Researcher: This site on the DUF2505 domain-containing protein from Corynebacterium mixes oily side chains with polar and charged ones. A binder has to cover the first kind without leaving the second stripped of water and unpaired.

The target is: MATKATTVLRDLDLPIGRIREVVVTEDFLLTVDDVDGTSVQLSDGVREVHDDGSVTASVTATTGEGKSAQAMVQHTEVSAVEEDGSFSVFTSVPLPKDLGTMATNQIYRADGDESRVQTTVAVEIHVPVVGAKIAARILDGAESSTDAGLARIRRLAAR

The starting 65-residue minibinder is: SMTVKELLKKLERMVKRIIDKHEKGEVTKKDKKDQAKLVVEIAKKTNDFFVLLYLAISLALVMNM

Predicted structure:
């Protein structure tokens, strides 16, 4: 079993409270951006707000049609807000047949009127020979993927 | 060269054909190699999280056939 991970540090030009307002919404948790023309169909979205203020969600993303379709269930947990205003967003997508997972943990902290975010992307693919190579490729893209996700938060916040 | 969208459609057709072969016990090492090569080609052209996950799942399924 090989788990690979990388950490990306970014500043985000939004107050931490505004970020939380975005990331707890259905628009954020149950949708995806259609970047690079991928054909993703969403179904079975569920969102739940818990007594402690944390939010959990799941959504099924299906790519392809018929026999070639691949369904991915994305699970997300937005933590309760800590006393210092910080919170985390944990996302995981298990691969079928216990072949592995892809997970992202984002920790948002206030930095004055702006925010800092630490994103850790972890990939585990149990496919002999090529699994580690594909995992490494996904991690090589982690900075760009993080930047795209933060751009999405900015776009949703500007509505 | 082909766009990511065109390459994804090519991958979908390839995987569909491999699934059909799998049902007949006819999947070859070449089929697996061809699919893996296309997965790597697409992965080099995109930063989309769901596309990358789709690629990882597609690779895992075919490699275990």
């Amino acid at each position: 079993m090989a788990t690979k991970a990388t950490t990306v540090l970014r500043d985000l030009d939004l107050p931490i409270g505004r970020i939380r307002e975005v990331v707890v919404t259905e628009d954020f948790l149950l949708t995806v951006d259609d970047v690079d023309g991928t054909s993703v169909q969403l179904s079975d979205g569920v969102r739940e707000v818990h007594d402690d203020g944390s939010v959990t969600a799941s959504v099924t993303a299906t790519t392809g049609e018929g026999k070639s379709a691949q369904a991915m269930v994305q699970h997300t947990e937005v933590s309760a807000v800590e006393e210092d205003g910080s919170f985390s967003v944990f996302t995981s997508v298990p691969l079928p047949k216990d072949l592995g997972t892809m997970a992202t943990n984002q920790i948002y902290r206030a930095d004055g009127d702006e925010s800092r975010v630490q994103t850790t992307v972890a990939v585990e693919i149990h496919v002999p020979v090529v699994g580690a190579k594909i995992a490494a490729r996904i991690l090589d893209g982690a900075e760009s993927s993080t930047d795209a996700g933060l751009a999405r938060i900015r776009r949703l916040a500007a509505r | 060269s082909m766009t990511v969208k065109e390459l994804l459609k090519k991958l979908e057709r390839m995987v569909k054909r491999i699934i059909d072969k799998h049902e007949k016990g006819e999947v070859t090492k070449k089929d697996k190699k061809d699919q893996a090569k296309l997965v790597v080609e697409i992965a080099k052209k995109t930063n989309d999280f769901f596309v990358l996950l789709y690629l990882a799942i597609s690779l895992a399924l075919v490699m275990n056939m």

Modeller: Structures and binding effects alike come from a computer model's assessment of the interface, not from measurement. The starting design has no reliable placement on the target.

Researcher: Can you tell me whether Y54L, in the binder's third helix, damages the interface?

Modeller: No, predicted binding holds. Leucine keeps the position hydrophobic without the ring or hydroxyl, but neither design docks reliably, so I can't compare contacts. Y54 stays.

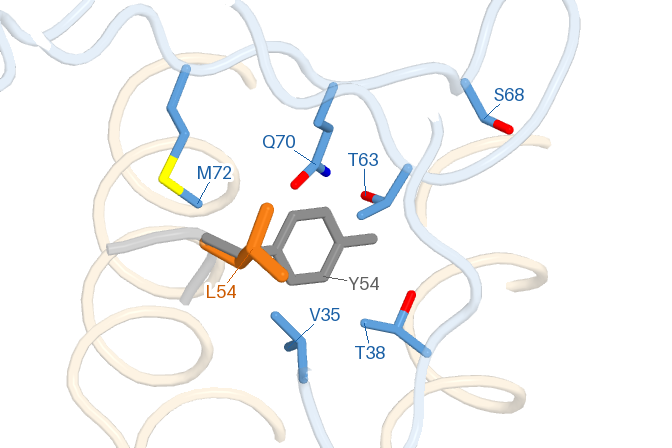
Y54L near target T63, S68 and Q70, with the old side chain gray, the new one orange and target residues blue. Dashes in these pictures mark polar contacts in a single prediction; some don't hold up in repeat predictions, and the text doesn't count them.

Researcher: Does D48T, in the loop before that helix, do anything to binding?

Modeller: Yes, it weakens predicted binding. A negative charge gives way to a neutral, branched side chain, but without a dependable structure the cause is unclear. D48 stays.

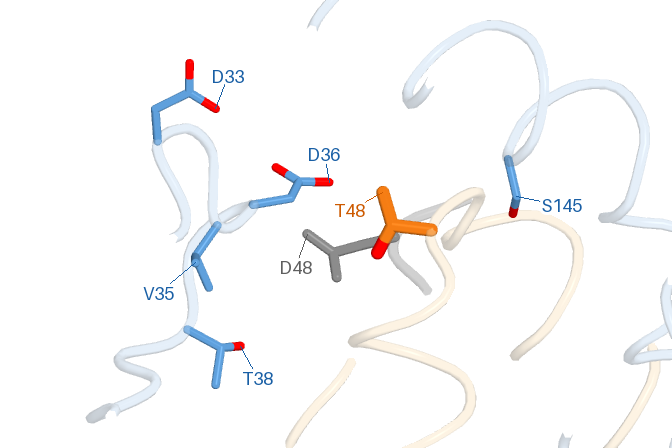
D48T near target D33, V35 and D36.

Researcher: Would the Y54E variant bind more weakly or more strongly than the start?

Modeller: More weakly, by prediction. Its placement is also uncertain. Since leucine is tolerated, the position may prefer a hydrophobic side chain to a carboxylate. The start remains the best design so far.

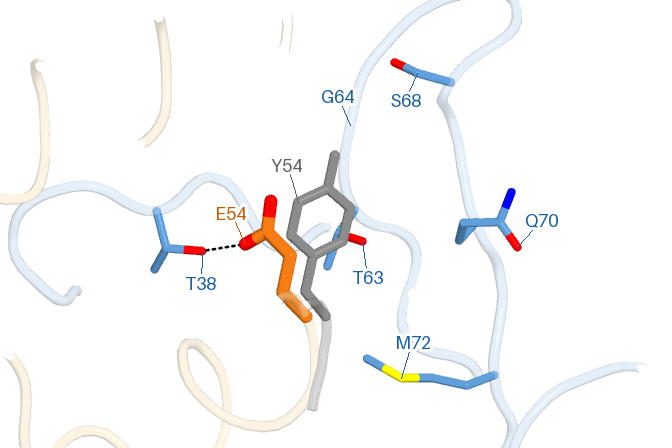
Y54E near target T63, Q70 and M72.

Researcher: Should I expect E12Y, in the binder's first helix, to boost binding?

Modeller: Yes, a large boost is predicted. The binder now takes a well-defined position, with its Y12 against target loop residues G64 and E65. Removing a negative charge beside E65 may relieve repulsion, while the ring offers packing surface. E12Y is carried forward.

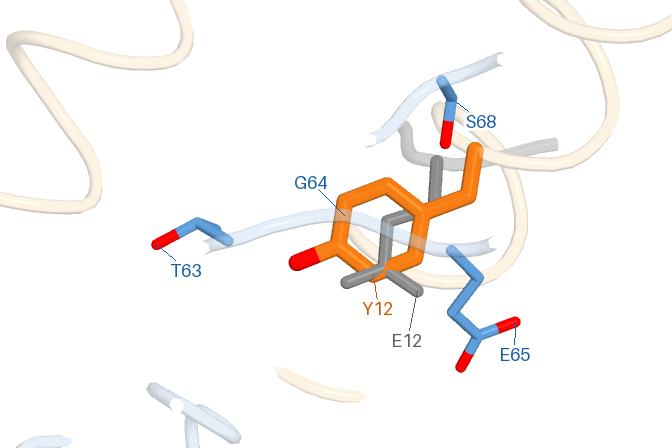
E12Y near target G64 and E65.

Researcher: Does A43E, in the binder's second helix, harm that interface?

Modeller: Yes, predicted binding suffers badly. The alanine's backbone hydrogen-bonds to target R137, whereas the variant has no reliable placement. Glutamate has the same backbone, so its size or charge is the likely problem. A43 stays.

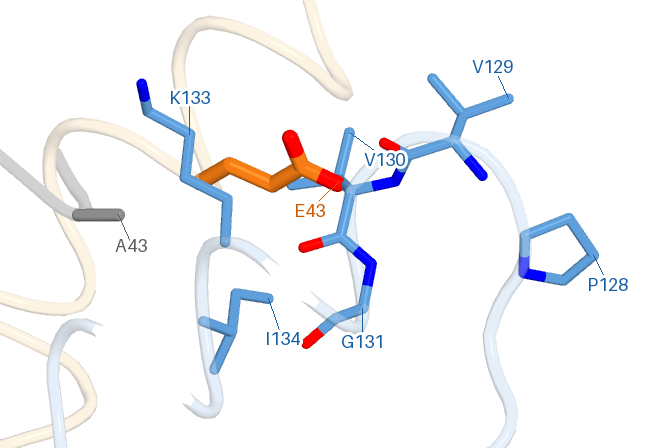
A43E laid onto the earlier design's pose, near target V130, K133 and I134.

Researcher: Does V39D, in the same helix, affect binding at all?

Modeller: Yes, it greatly weakens predicted binding. The valine only grazes target V130 and I134, yet with aspartate the binder no longer settles convincingly. Pulling a carboxylate out of water beside those hydrophobic residues is probably costly. V39 stays.

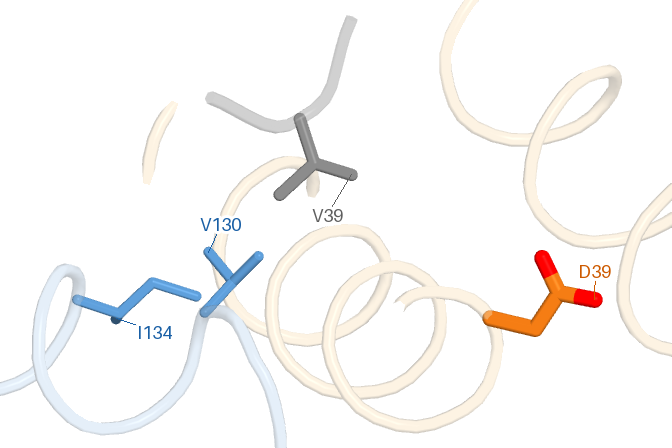
V39D laid onto the earlier design's pose, near target V130 and I134.

Researcher: Would F49P, at the start of the binder's third helix, bind more weakly or more strongly than the best design so far?

Modeller: More strongly, the model predicts. Phenylalanine touches target M102, I138 and S145. Proline keeps only M102, but binder L53 gains contact with target I138. Proline often suits a helix's first turn, and its smaller size may let this helix seat better. F49P is carried forward.

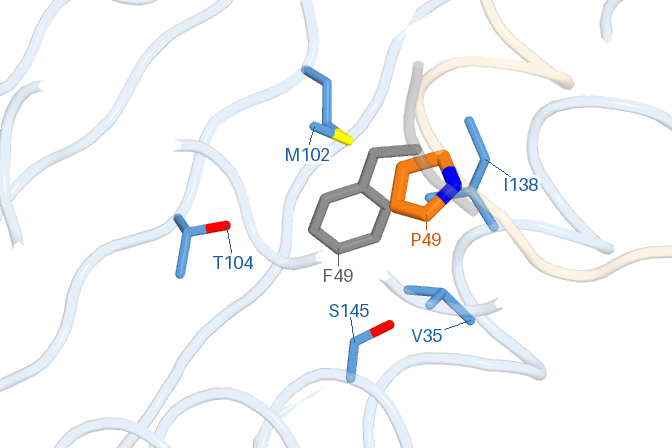
F49P near target M102, I138 and S145.

Researcher: Should I expect a boost from L59Y, further along that helix?

Modeller: Yes, a gain is predicted. Both side chains rest on target V127 and V130. Binder A60 gains contact with target V127, while binder M63 leaves target P128. A longer side chain may cover this patch better, though the contacts don't establish that. L59Y is carried forward.

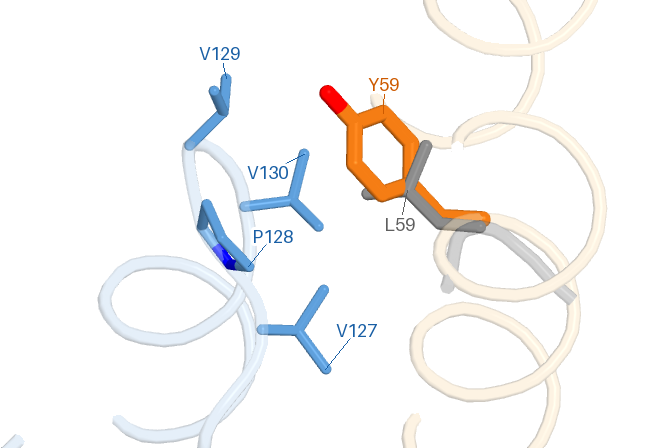
L59Y near target V127, P128 and V130.

Researcher: Does V40Y, in the binder's second helix, damage the interface?

Modeller: No, binding is expected to hold. Valine just brushes target V130 and K133, and tyrosine lies more fully against both. The extra contact brings no clear benefit, so the binder keeps V40.

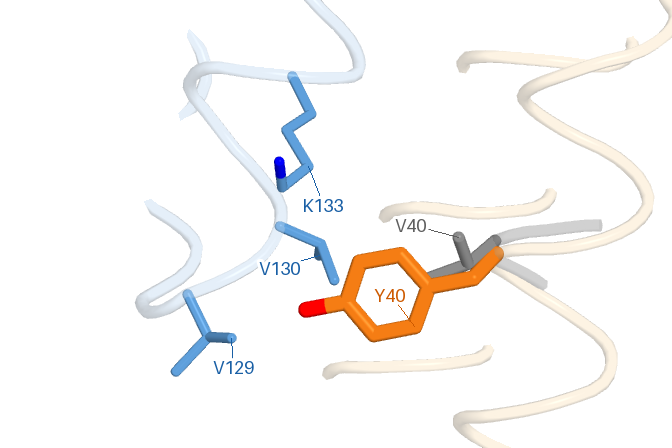
V40Y near target V129, V130 and K133.

Researcher: Back in the binder's first helix, does Y12L change binding?

Modeller: Not really, the prediction is neutral. Leucine keeps target G64, loses E65 and hydrogen-bonds through its backbone to S68. Binder K16 and Y54 lose their contacts with target K67 and G64, respectively. A ring appears unnecessary, which suggests that shedding the glutamate matters more. Y12 stays.

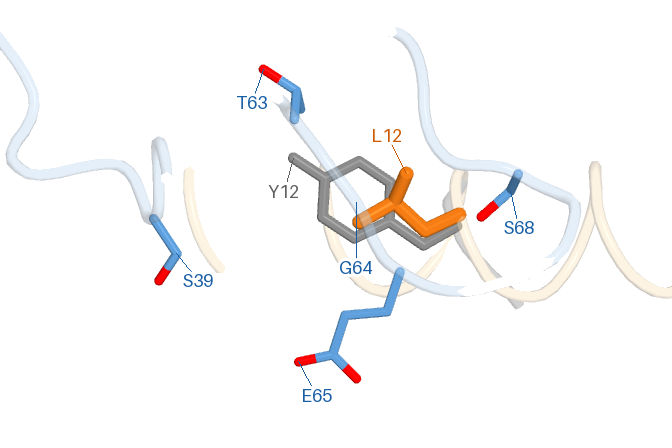
Y12L near target G64, E65 and S68.

Researcher: Would T46S, in the loop after the binder's second helix, make binding weaker or stronger?

Modeller: Probably neither; the two are modelled as roughly equal. Both residues hydrogen-bond to target R137 through the backbone, so threonine's methyl group seems dispensable. T46 stays.

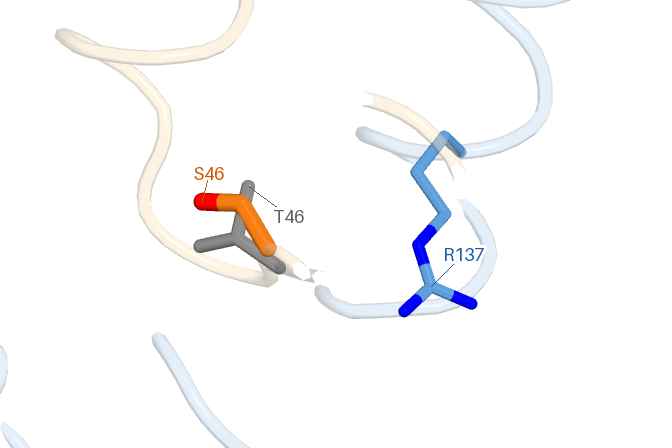
T46S near target R137.

Researcher: Should I expect L53M, in the binder's third helix, to improve binding?

Modeller: No, little change is predicted. Leucine nestles among target M72, V93, L95, M102 and I138, and methionine reaches all but I138. Similar size and hydrophobicity probably let either serve this patch. L53 stays.

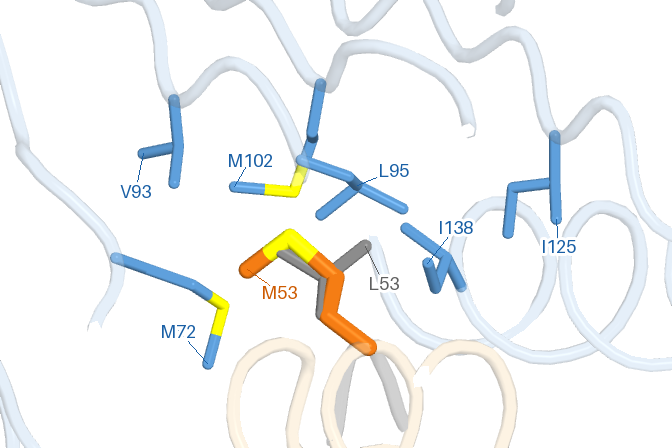
L53M near target M72, V93, L95, M102 and I138.

Researcher: Can you tell me whether Y59R, in the same helix, hurts the interface?

Modeller: No, computed binding holds. Arginine still lies against target V127 and V130, plausibly using its hydrocarbon stem. Binder M63 regains target P128, while binder A60 loses target V127 and binder K16 loses target K67. The neighboring contacts that shift with L59Y thus revert at no clear cost, so side-chain reach may better explain the advantage over leucine. Y59 stays.

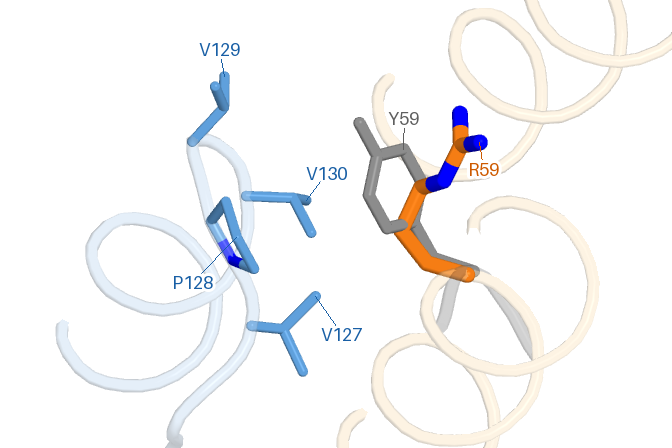
Y59R near target V127, P128 and V130.

Researcher: Does Y12F, in the binder's first helix, do anything?

Modeller: Not really, predicted binding is about the same. Phenylalanine keeps the contacts with target G64 and E65 and adds T63. The hydroxyl appears unimportant, consistent with leucine also serving here. Y12 stays.

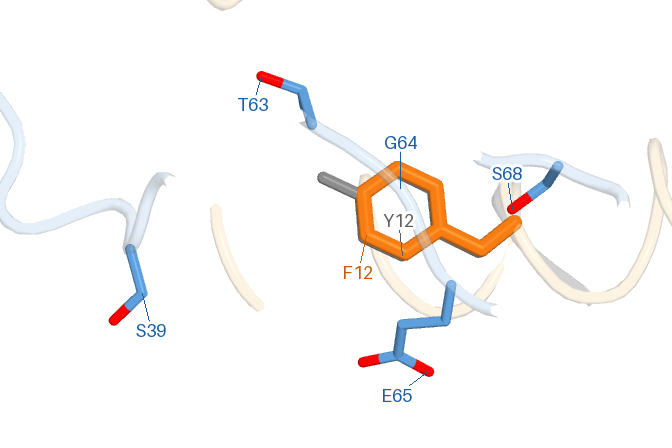
Y12F near target T63, G64 and E65.

Researcher: Would the K16E variant, one turn along, bind more weakly or more strongly?

Modeller: About equally, by prediction. Both side chains lie against target K67, and glutamate adds a hydrogen bond to its backbone. Reversing the charge beside a lysine looks attractive, but no salt bridge appears at this position, and water may compete for the new bond. K16 stays.

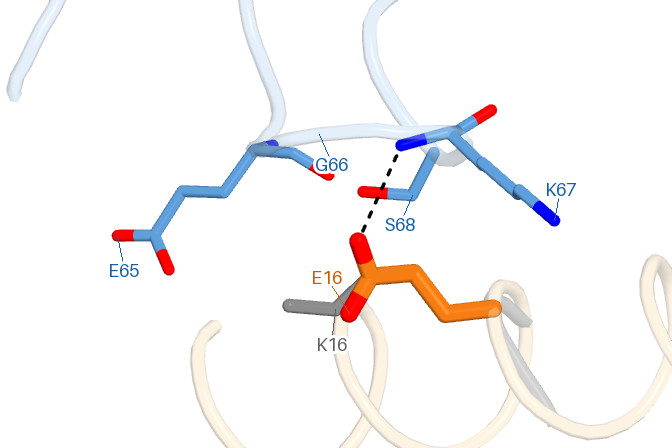
K16E near target G66, K67 and S68.

Researcher: Should I expect K16Y to boost binding?

Modeller: No, the model predicts no real change. Tyrosine keeps the contact with target K67 and adds G66. With positive, negative and aromatic side chains faring alike, this position seems permissive. K16 stays.

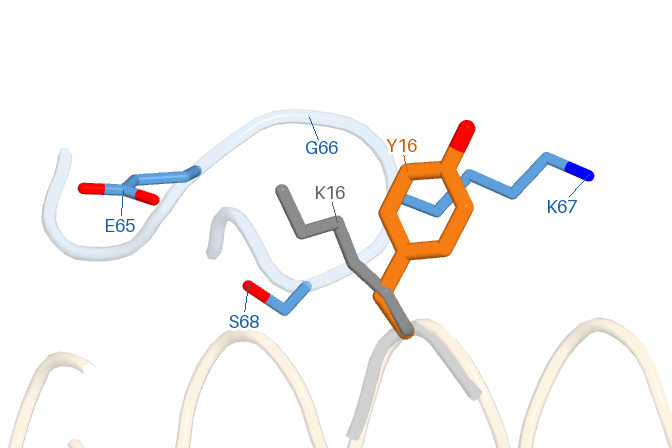
K16Y near target G66 and K67.

Researcher: Does A56W, in the binder's third helix, damage the interface?

Modeller: Yes, predicted binding falls sharply. Alanine sits against target I134, and tryptophan also reaches L95, I125, A135 and I138. However, binder K44 loses its backbone hydrogen bond to target R137, and binder Y59 and A60 both lose target V127. The bulky ring probably wedges the surfaces apart. A56 stays.

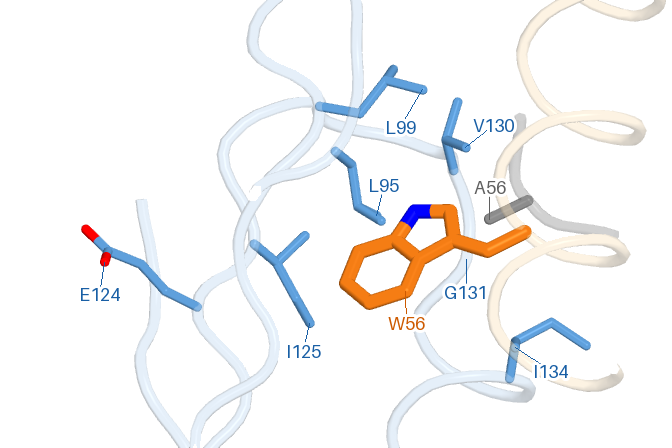
A56W near target L95, I125 and I134.

Researcher: Which design is best overall?

Modeller: The one carrying the substitutions E12Y, F49P and L59Y. Its interface is confidently modelled, and it is predicted to bind far better than the start.

Its sequence is: SMTVKELLKKLYRMVKRIIDKHEKGEVTKKDKKDQAKLVVEIAKKTNDPFVLLYLAISYALVMNM

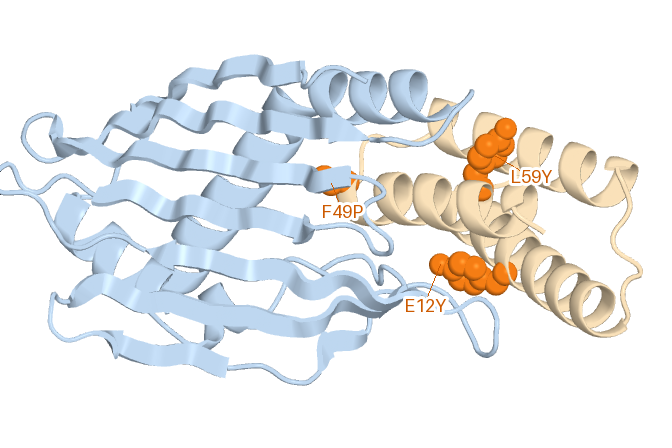
The final complex, with the target pale blue, the binder pale orange and side chains that differ from the start as orange spheres.

Researcher: What does this target want from a binder?

Modeller: The predictions favor a hydrophobic face on the third helix. Binder F50, L53 and I57 together cover target M72, V93 and L95, and binder L52 meets target R137 and I138, though only position 53 of these is varied here. Binder Y54 hydrogen-bonds to the backbone of target S68. Along that helix, proline is favored over phenylalanine at 49, a small residue at 56, and a long one such as tyrosine or arginine at 59.

Polar contacts flank this core. Target R137 hydrogen-bonds to binder N47 and to the backbones of binder A43, K44 and T46, while target K67 forms salt bridges with binder D20 and E23. Binder position 12 does best with an uncharged packing residue, whether tyrosine, phenylalanine or leucine, and positions 16, 40 and 46 tolerate the substitutions tried.

The predictions argue against acidic side chains at binder positions 12, 39 and 43, and against tryptophan's bulk at 56, however much more of the target it touches. Glutamate at 54 and threonine at 48 are also disfavored, though that evidence comes from designs without a reliable placement.